Designing a minibinder against EthD

The target is EthD, an ethyl tert-butyl ether degradation protein from Sphingomonadaceae. The site addressed here combines a helical surface with the loops beside it.

Target sequence: MPKYKLIALTTPQAGRDAEYHDWYNNNHLPELVNKFGMHGAQRYELVARLIGNDSNPYLAIYDIETDDPMALLGAIGKATAAGELTQSDAQDFGTCYTALFTEMGDRVVPAE

Starting minibinder, 93 residues: MSKAKKELRKGVLEVAEKLEKAIKKYEQDTSLAERLLKIGIKFLKDKDLKQKGMLLFQLSAGLMAYLSAPDYDEKMKQGAREIKEMLEKIANN

Computed backbone of the complex, before any changes:
């Protein structure tokens, strides 16, 4: 089954950091993983911006294996709008970046 | 109905109408998802309509997936149709 990474670069609304993290950690991340059968997810905090203009301080990476990635992405959007996922307005939706990536070539490991 | 709410309704229903026409013609037009995204973002700034803005934002991402699918089969078309119906509900509520 093909493997994908769904990435999300996101930012809390000003002054609502704690609310945003609580929702993300306790609702959003686990709900997506469990409802859509994802293989896991991990959040990361920005340590350094080296090159580029993106200002999002938080990254989420979801591990997905599916034969129908476009149907999965569509289902997530619909489920959210139907009230099937807990929503929050503590995230700044005007600045986020979300995209799905698939593997290219073999994983590179250290030479022996 | 406020001026902002009338503007949101008009914009969303125009997207829904064009989406229905495109589905009937078996056409994928990703600009409809882009238009929906812009509407969602605009109304995120409105204190009374930001919840609708959030819903439209999320639906625009799902719609983009259906309209950019390499094979616009019946499953993708049905997904787009369901989003159209949800847009109509949001606009008319």
């Amino acid at each position: 089954m093909p493997k994908y990474k769904l990435i999300a670069l996101t930012t809390p609304q000003a002054g609502r950091d704690a609310e945003y993290h609580d929702w993300y950690n306790n609702n959003h991340l686990p709900e997506l993983v469990n409802k859509f059968g994802m293989h896991g997810a991990q959040r990361y905090e920005l340590v350094a911006r080296l090159i580029g203009n993106d200002s999002n301080p938080y990254l989420a990476i979801y591990d997905i294996e599916t034969d129908d990635p476009m149907a999965l992405l569509g289902a997530i959007g619909k489920a959210t709008a139907a009230g099937e996922l807990t929503q929050s307005d503590a995230q700044d939706f005007g600045t986020c970046y979300t995209a799905l990536f698939t593997e290219m070539g073999d994983r590179v490991v250290p030479a022996e | 109905m406020s001026k902002a709410k009338k503007e949101l309704r008009k914009g969303v229903l125009e997207v829904a109408e064009k989406l229905e026409k495109a589905i009937k013609k078996y056409e994928q037009d990703t600009s409809l998802a882009e238009r929906l995204l812009k509407i969602g973002i605009k109304f995120l700034k409105d204190k009374d309509l930001k919840q609708k803005g959030m819903l439209l934002f999320q639906l625009s991402a799902g719609l983009m997936a259906y309209l950019s699918a390499p094979d616009y089969d019946e499953k993708m078309k049905q997904g787009a149709r369901e989003i159209k119906e949800m847009l109509e509900k949001i606009a008319n509520n």

On the target, the helical part of the site runs from M70 to A82 and is rich in alanine and glycine, with K78 among them. The loops supply Q13, D68 and a stretch from Q87 to C96 that includes D89 and F93. The binder faces this surface with its second, third and fourth helices. All structures here are modeled, and every verdict on binding is a prediction drawn from them, not a measurement. Each step is compared with the reference, the best design so far, which at first is the starting sequence.

The first step, Y66→Q, is predicted to be severely damaging. In the reference, Y66 on binder helix 3 lies against target G74 and K78 and hydrogen bonds to K78. With glutamine, the binder cannot be placed reliably. A broad ring probably covers the open surface over a glycine in a way that a flexible amide cannot.

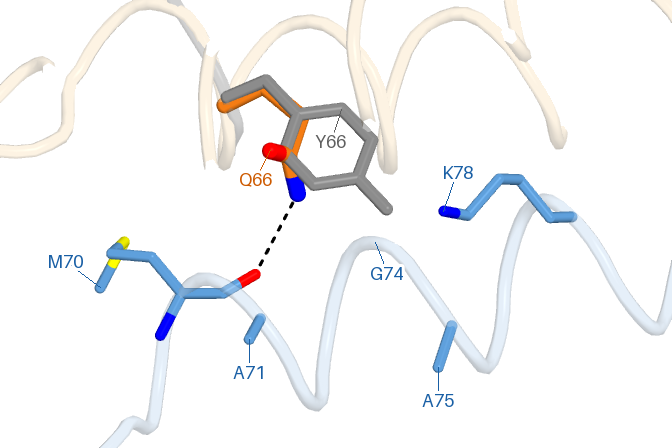
Y66→Q near target G74 and K78, with the old side chain gray, the new one orange and target residues blue. In every panel, a dashed line is a polar contact in that particular model; a bond that most other predictions lack is treated as absent in the text.

K50→E/M76→Y is also predicted to be severely damaging. Binder K50, on helix 3, forms a salt bridge with target D89, and glutamate puts a like charge there instead. On helix 4, the new tyrosine trades methionine's contact with target A71 for packing against D68 and M70 and a hydrogen bond to D68. Charge repulsion is a plausible cause, although the two edits are not separated.

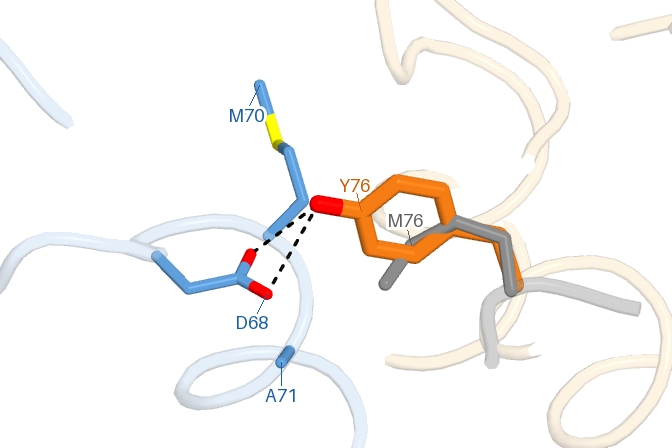
M76→Y beside target D68, M70 and A71.

For A65→V, the predicted effect is highly damaging. Binder A65, on helix 3, sits against target M70 and L73, and the valine variant has no dependable bound model. The space may fit only a methyl group, and valine is also less suited to a helix.

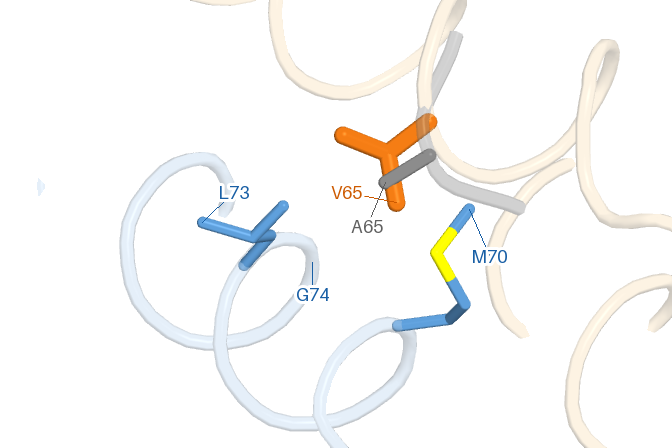
A65→V with target M70, L73 and G74.

The paired edit Q58→I/L59→Y is predicted to be very damaging. These helix 3 neighbors rest on target T80 and A81, respectively, and once they change the binder's placement is uncertain. Branching at 58 or a large ring at 59 could crowd the target helix.

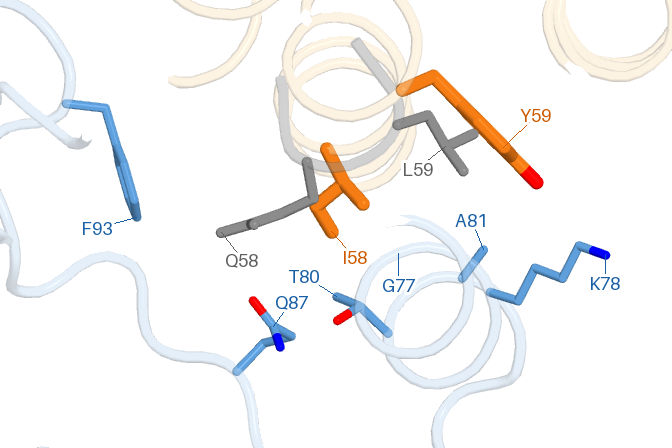
Q58→I/L59→Y facing target G77, K78, T80 and A81.

Next comes E82→Q, predicted to be severely damaging. Binder E82, on helix 4, makes a salt bridge with target K78, while the variant yields no trustworthy complex. Because glutamine has nearly the shape of glutamate, the missing negative charge is the likely cause.

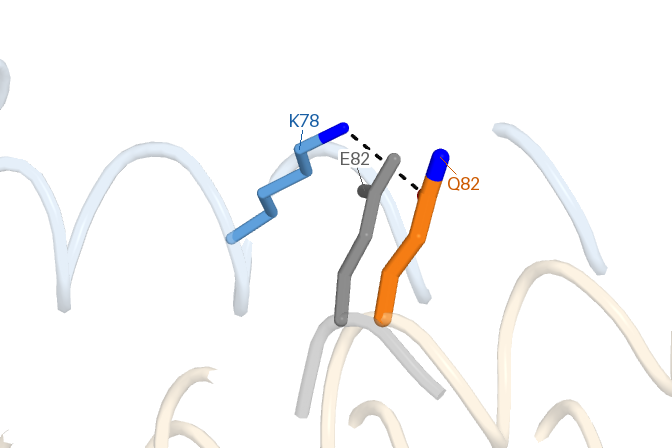
E82→Q opposite target K78.

L59→M is predicted to be highly damaging. Methionine touches target A81 just as leucine does. Elsewhere, binder M86 loses target A82, while binder M76 and E82 gain packing against target M70 and K78, respectively. These small shifts do not explain so large an effect.

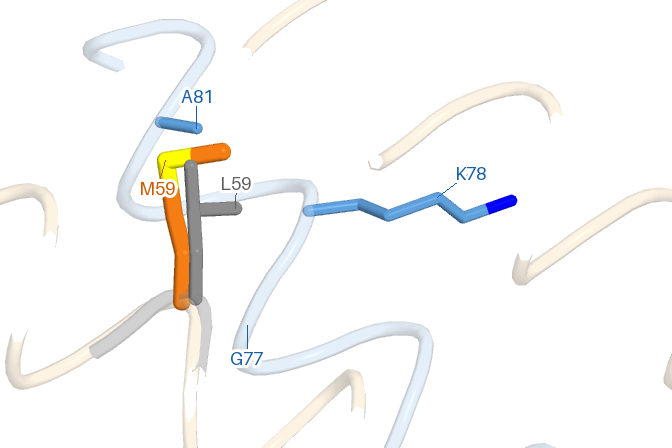
L59→M near target G77, K78 and A81.

Together, Q58→S/A65→F are predicted to be very damaging. The reference has binder Q58 against target T80 and binder A65 against target M70 and L73, but the variant finds no clear docking position. A phenyl ring may well be too large for position 65, though serine could contribute too.

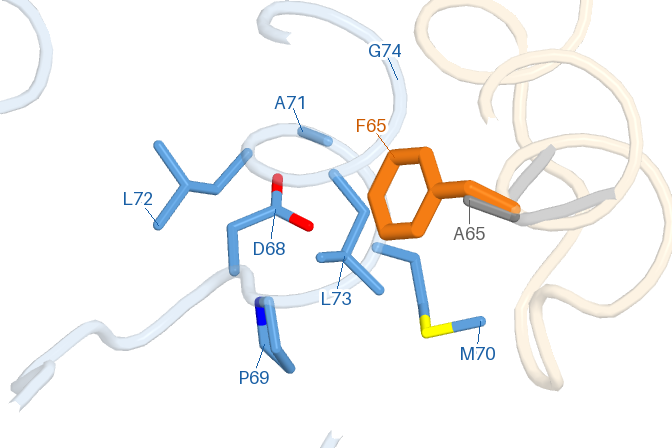
A65→F, overlaid on the reference pose, among target M70, L73 and G74.

A65→Y/E82→W is likewise predicted to be severely damaging. It puts a ring where alanine meets target M70 and L73, and it removes the charge that pairs with target K78. No reliable complex emerges, and the single edits at these positions suggest that either change could be enough.

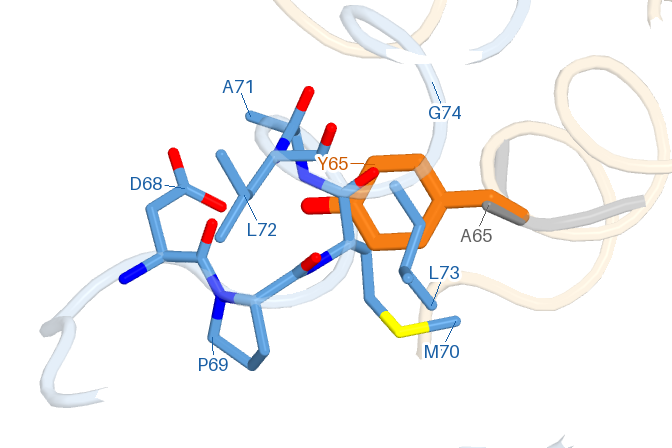
A65→Y, superimposed on the reference pose, with target M70, L73 and G74.

The prediction for M54→Q is strongly damaging. From helix 3, binder M54 reaches across target Q87, S88, D89 and F93. Glutamine still meets D89 and F93 and adds a hydrogen bond to the S88 backbone, but no longer packs against Q87 or S88. The new bond apparently cannot replace a nonpolar side chain beside the F93 ring.

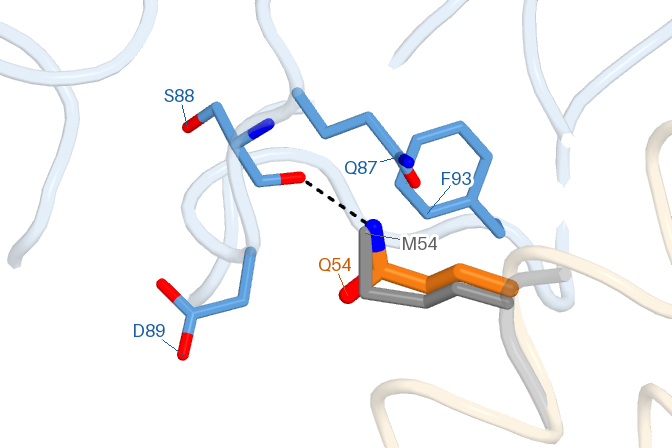
M54→Q against target Q87, S88, D89 and F93.

E82→T is predicted to be highly damaging. Short, neutral threonine cannot reproduce the salt bridge to target K78, and the bound arrangement becomes uncertain. As with glutamine, this points to a need for charge at binder position 82.

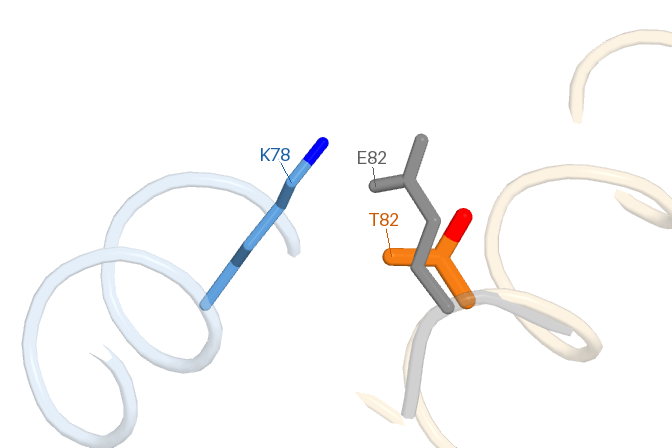
E82→T and target K78.

The step Q51→S/G79→V is predicted to be severely damaging. Binder Q51, on helix 3, has no persistent partner on the target, and binder G79, on helix 4, only grazes target K78. The variant gives no dependable model. Valine may intrude on the space K78 occupies, but the pair leaves that unproven.

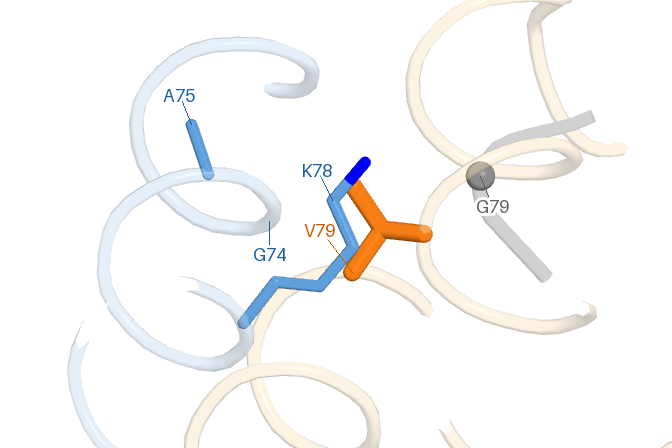
G79→V, placed on the reference pose, near target G74, A75 and K78.

L44→Y is predicted to be advantageous. Leucine on binder helix 2 leans on target F93. Tyrosine keeps that packing and adds hydrogen bonds to target D92 and the F93 backbone. Binder I41 also gains contact with target G94, and binder M76 with target M70. A ring tipped with a hydroxyl seems to suit a loop that offers both aromatic surface and polar groups. This variant becomes the reference.

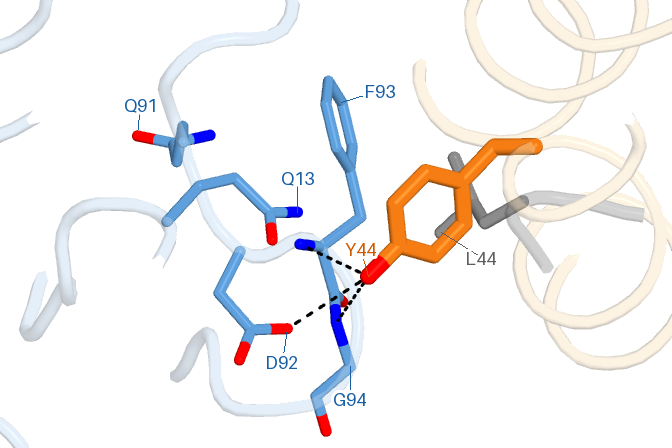
L44→Y beside target Q13, D92, F93 and G94.

Against that reference, M54→R/A65→M is predicted to be very damaging. Before the change, binder M54 contacts target S88, D89 and F93, and binder A65 contacts target L73. Afterward the binder has no well-defined position. Both edits repeat suspected problems: polarity at 54 and bulk at 65.

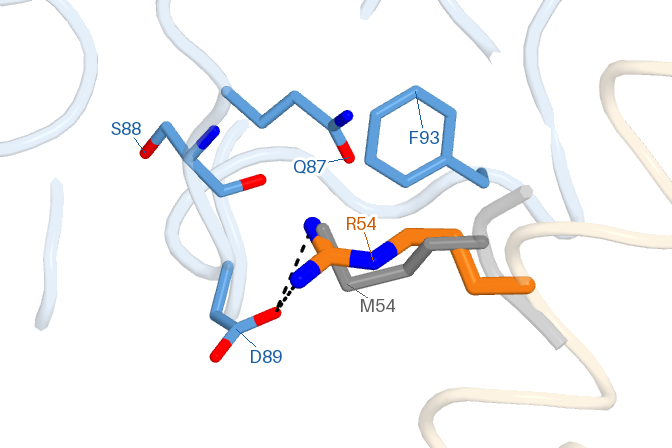
M54→R with target Q87, S88, D89 and F93.

K75→N is predicted to be damaging. The lysine on binder helix 4 forms a salt bridge with target D68 and lies against target A71, whereas asparagine only hydrogen bonds to D68. A short, neutral side chain appears to be an incomplete substitute for lysine's reach and charge.

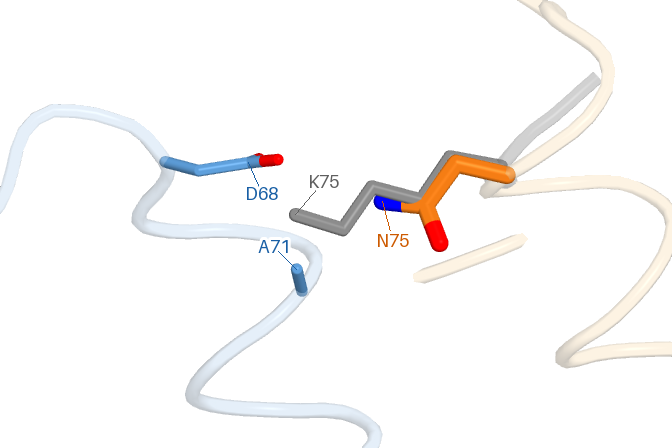
K75→N near target D68 and A71.

For Y26→G/L55→V, the predicted effect is advantageous, and both edits enter the reference. Binder position 26 lies in a loop and has no lasting target contact in either form. On helix 3, valine meets target A81 as leucine does, while binder Y66 loses its packing against target K78. The contacts do not account for the gain, and neither edit can take the credit alone.

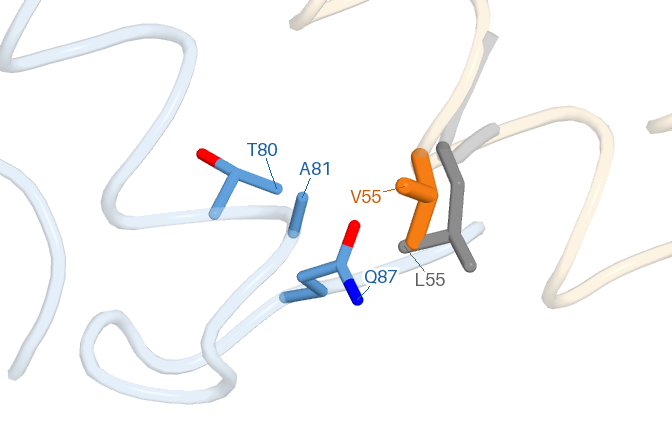
L55→V facing target T80, A81 and Q87.

Y44→V/Q51→N is predicted to be tolerated, with essentially no change, so the reference stays. Binder Y44 here hydrogen bonds to target Q13 and the F93 backbone, and valine retains only the packing against F93. Binder position 51 loses a faint contact with target Q87, while binder M54 picks up that residue. The tyrosine's hydrogen bonds may be dispensable in this setting, or the other edit may offset their loss.

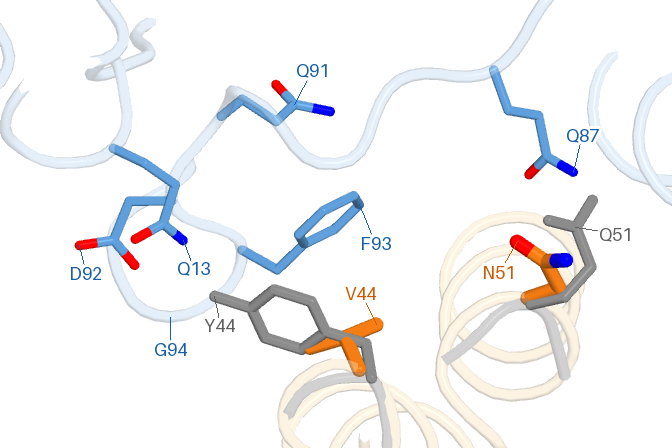
Y44→V/Q51→N with target Q13, Q87, D92 and F93.

The step K50→E/L59→K is predicted to be severely damaging. In the reference, binder K50 lies against target D89 and forms a salt bridge with it, while binder L59 rests on target A81. The variant settles into no reliable bound position. Glutamate may repel target D89, and lysine would bring a positive charge to a nonpolar patch near target K78, so either edit could be responsible.

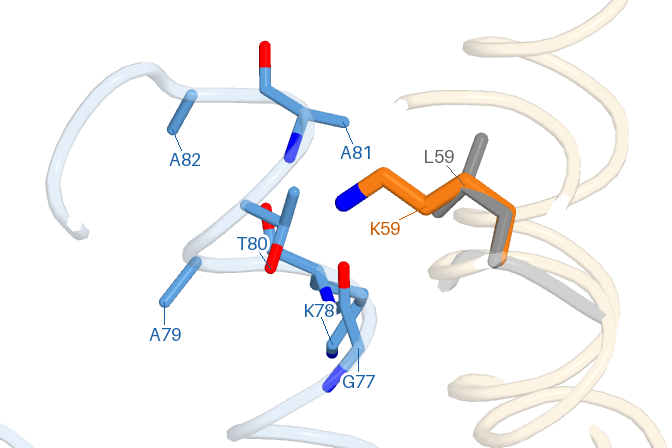
L59→K, overlaid on the reference pose, near target G77, K78 and A81.

V55→D/Q58→A is predicted to be advantageous, and both edits are kept. Aspartate stays against target A81 and adds a hydrogen bond to target Q87, while alanine preserves the contact with target T80. Binder I41, M54 and M86 gain packing against target F93, Q87 and A81, respectively. The new bond may help, as may a small, helix-favoring residue at 58, but their shares are unknown.

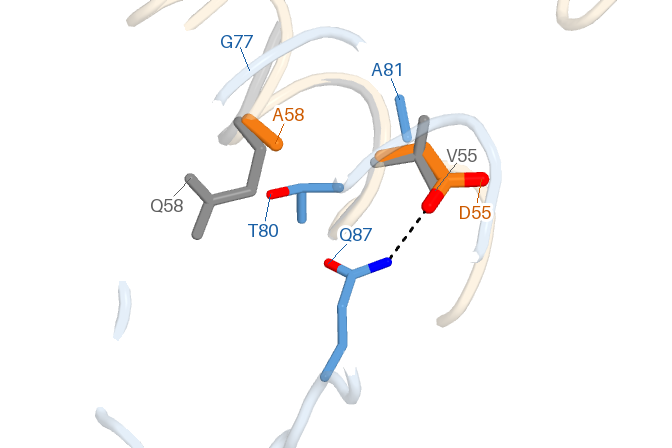
V55→D/Q58→A beside target T80, A81 and Q87.

The best design overall carries Y26→G/L44→Y/L55→D/Q58→A relative to the start. Taken together, these edits are predicted to be strongly advantageous, and the interface is modeled with confidence.

Final sequence: MSKAKKELRKGVLEVAEKLEKAIKKGEQDTSLAERLLKIGIKFYKDKDLKQKGMDLFALSAGLMAYLSAPDYDEKMKQGAREIKEMLEKIANN

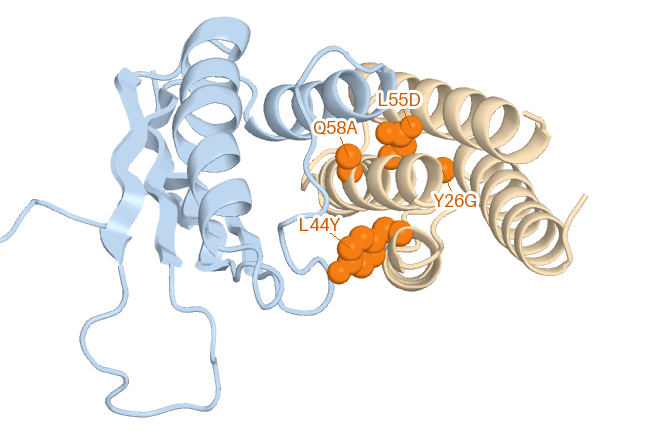
The whole final complex, with the target pale blue, the binder pale orange and side chains that differ from the start as orange spheres.

Along the target helix, the predictions favor a close fit: alanine at binder position 65 against target M70 and L73, leucine at 59 against target A81, and tyrosine at 66 over target G74 and K78. They also favor complementary charges, with binder E82, K75 and K50 paired to target K78, D68 and D89, although K50 is only ever changed alongside another residue. Binder I83 and M86 add nonpolar packing around target K78, but are not varied.

At the target loops, the predictions favor nonpolar surface around F93, supplied by binder M54 and Y44 with the unvaried I41 and F57. Tyrosine is preferred to leucine at 44, though valine is tolerated in one pairing. Aspartate at binder 55, near target Q87, is favored in combination with alanine at 58. The changes they argue against are enlarging binder position 65, removing the ring at 66, replacing leucine at 59, making 54 polar, and neutralizing 75 or 82. With less certainty, they also argue against reversing the charge at 50 or adding bulk at 79.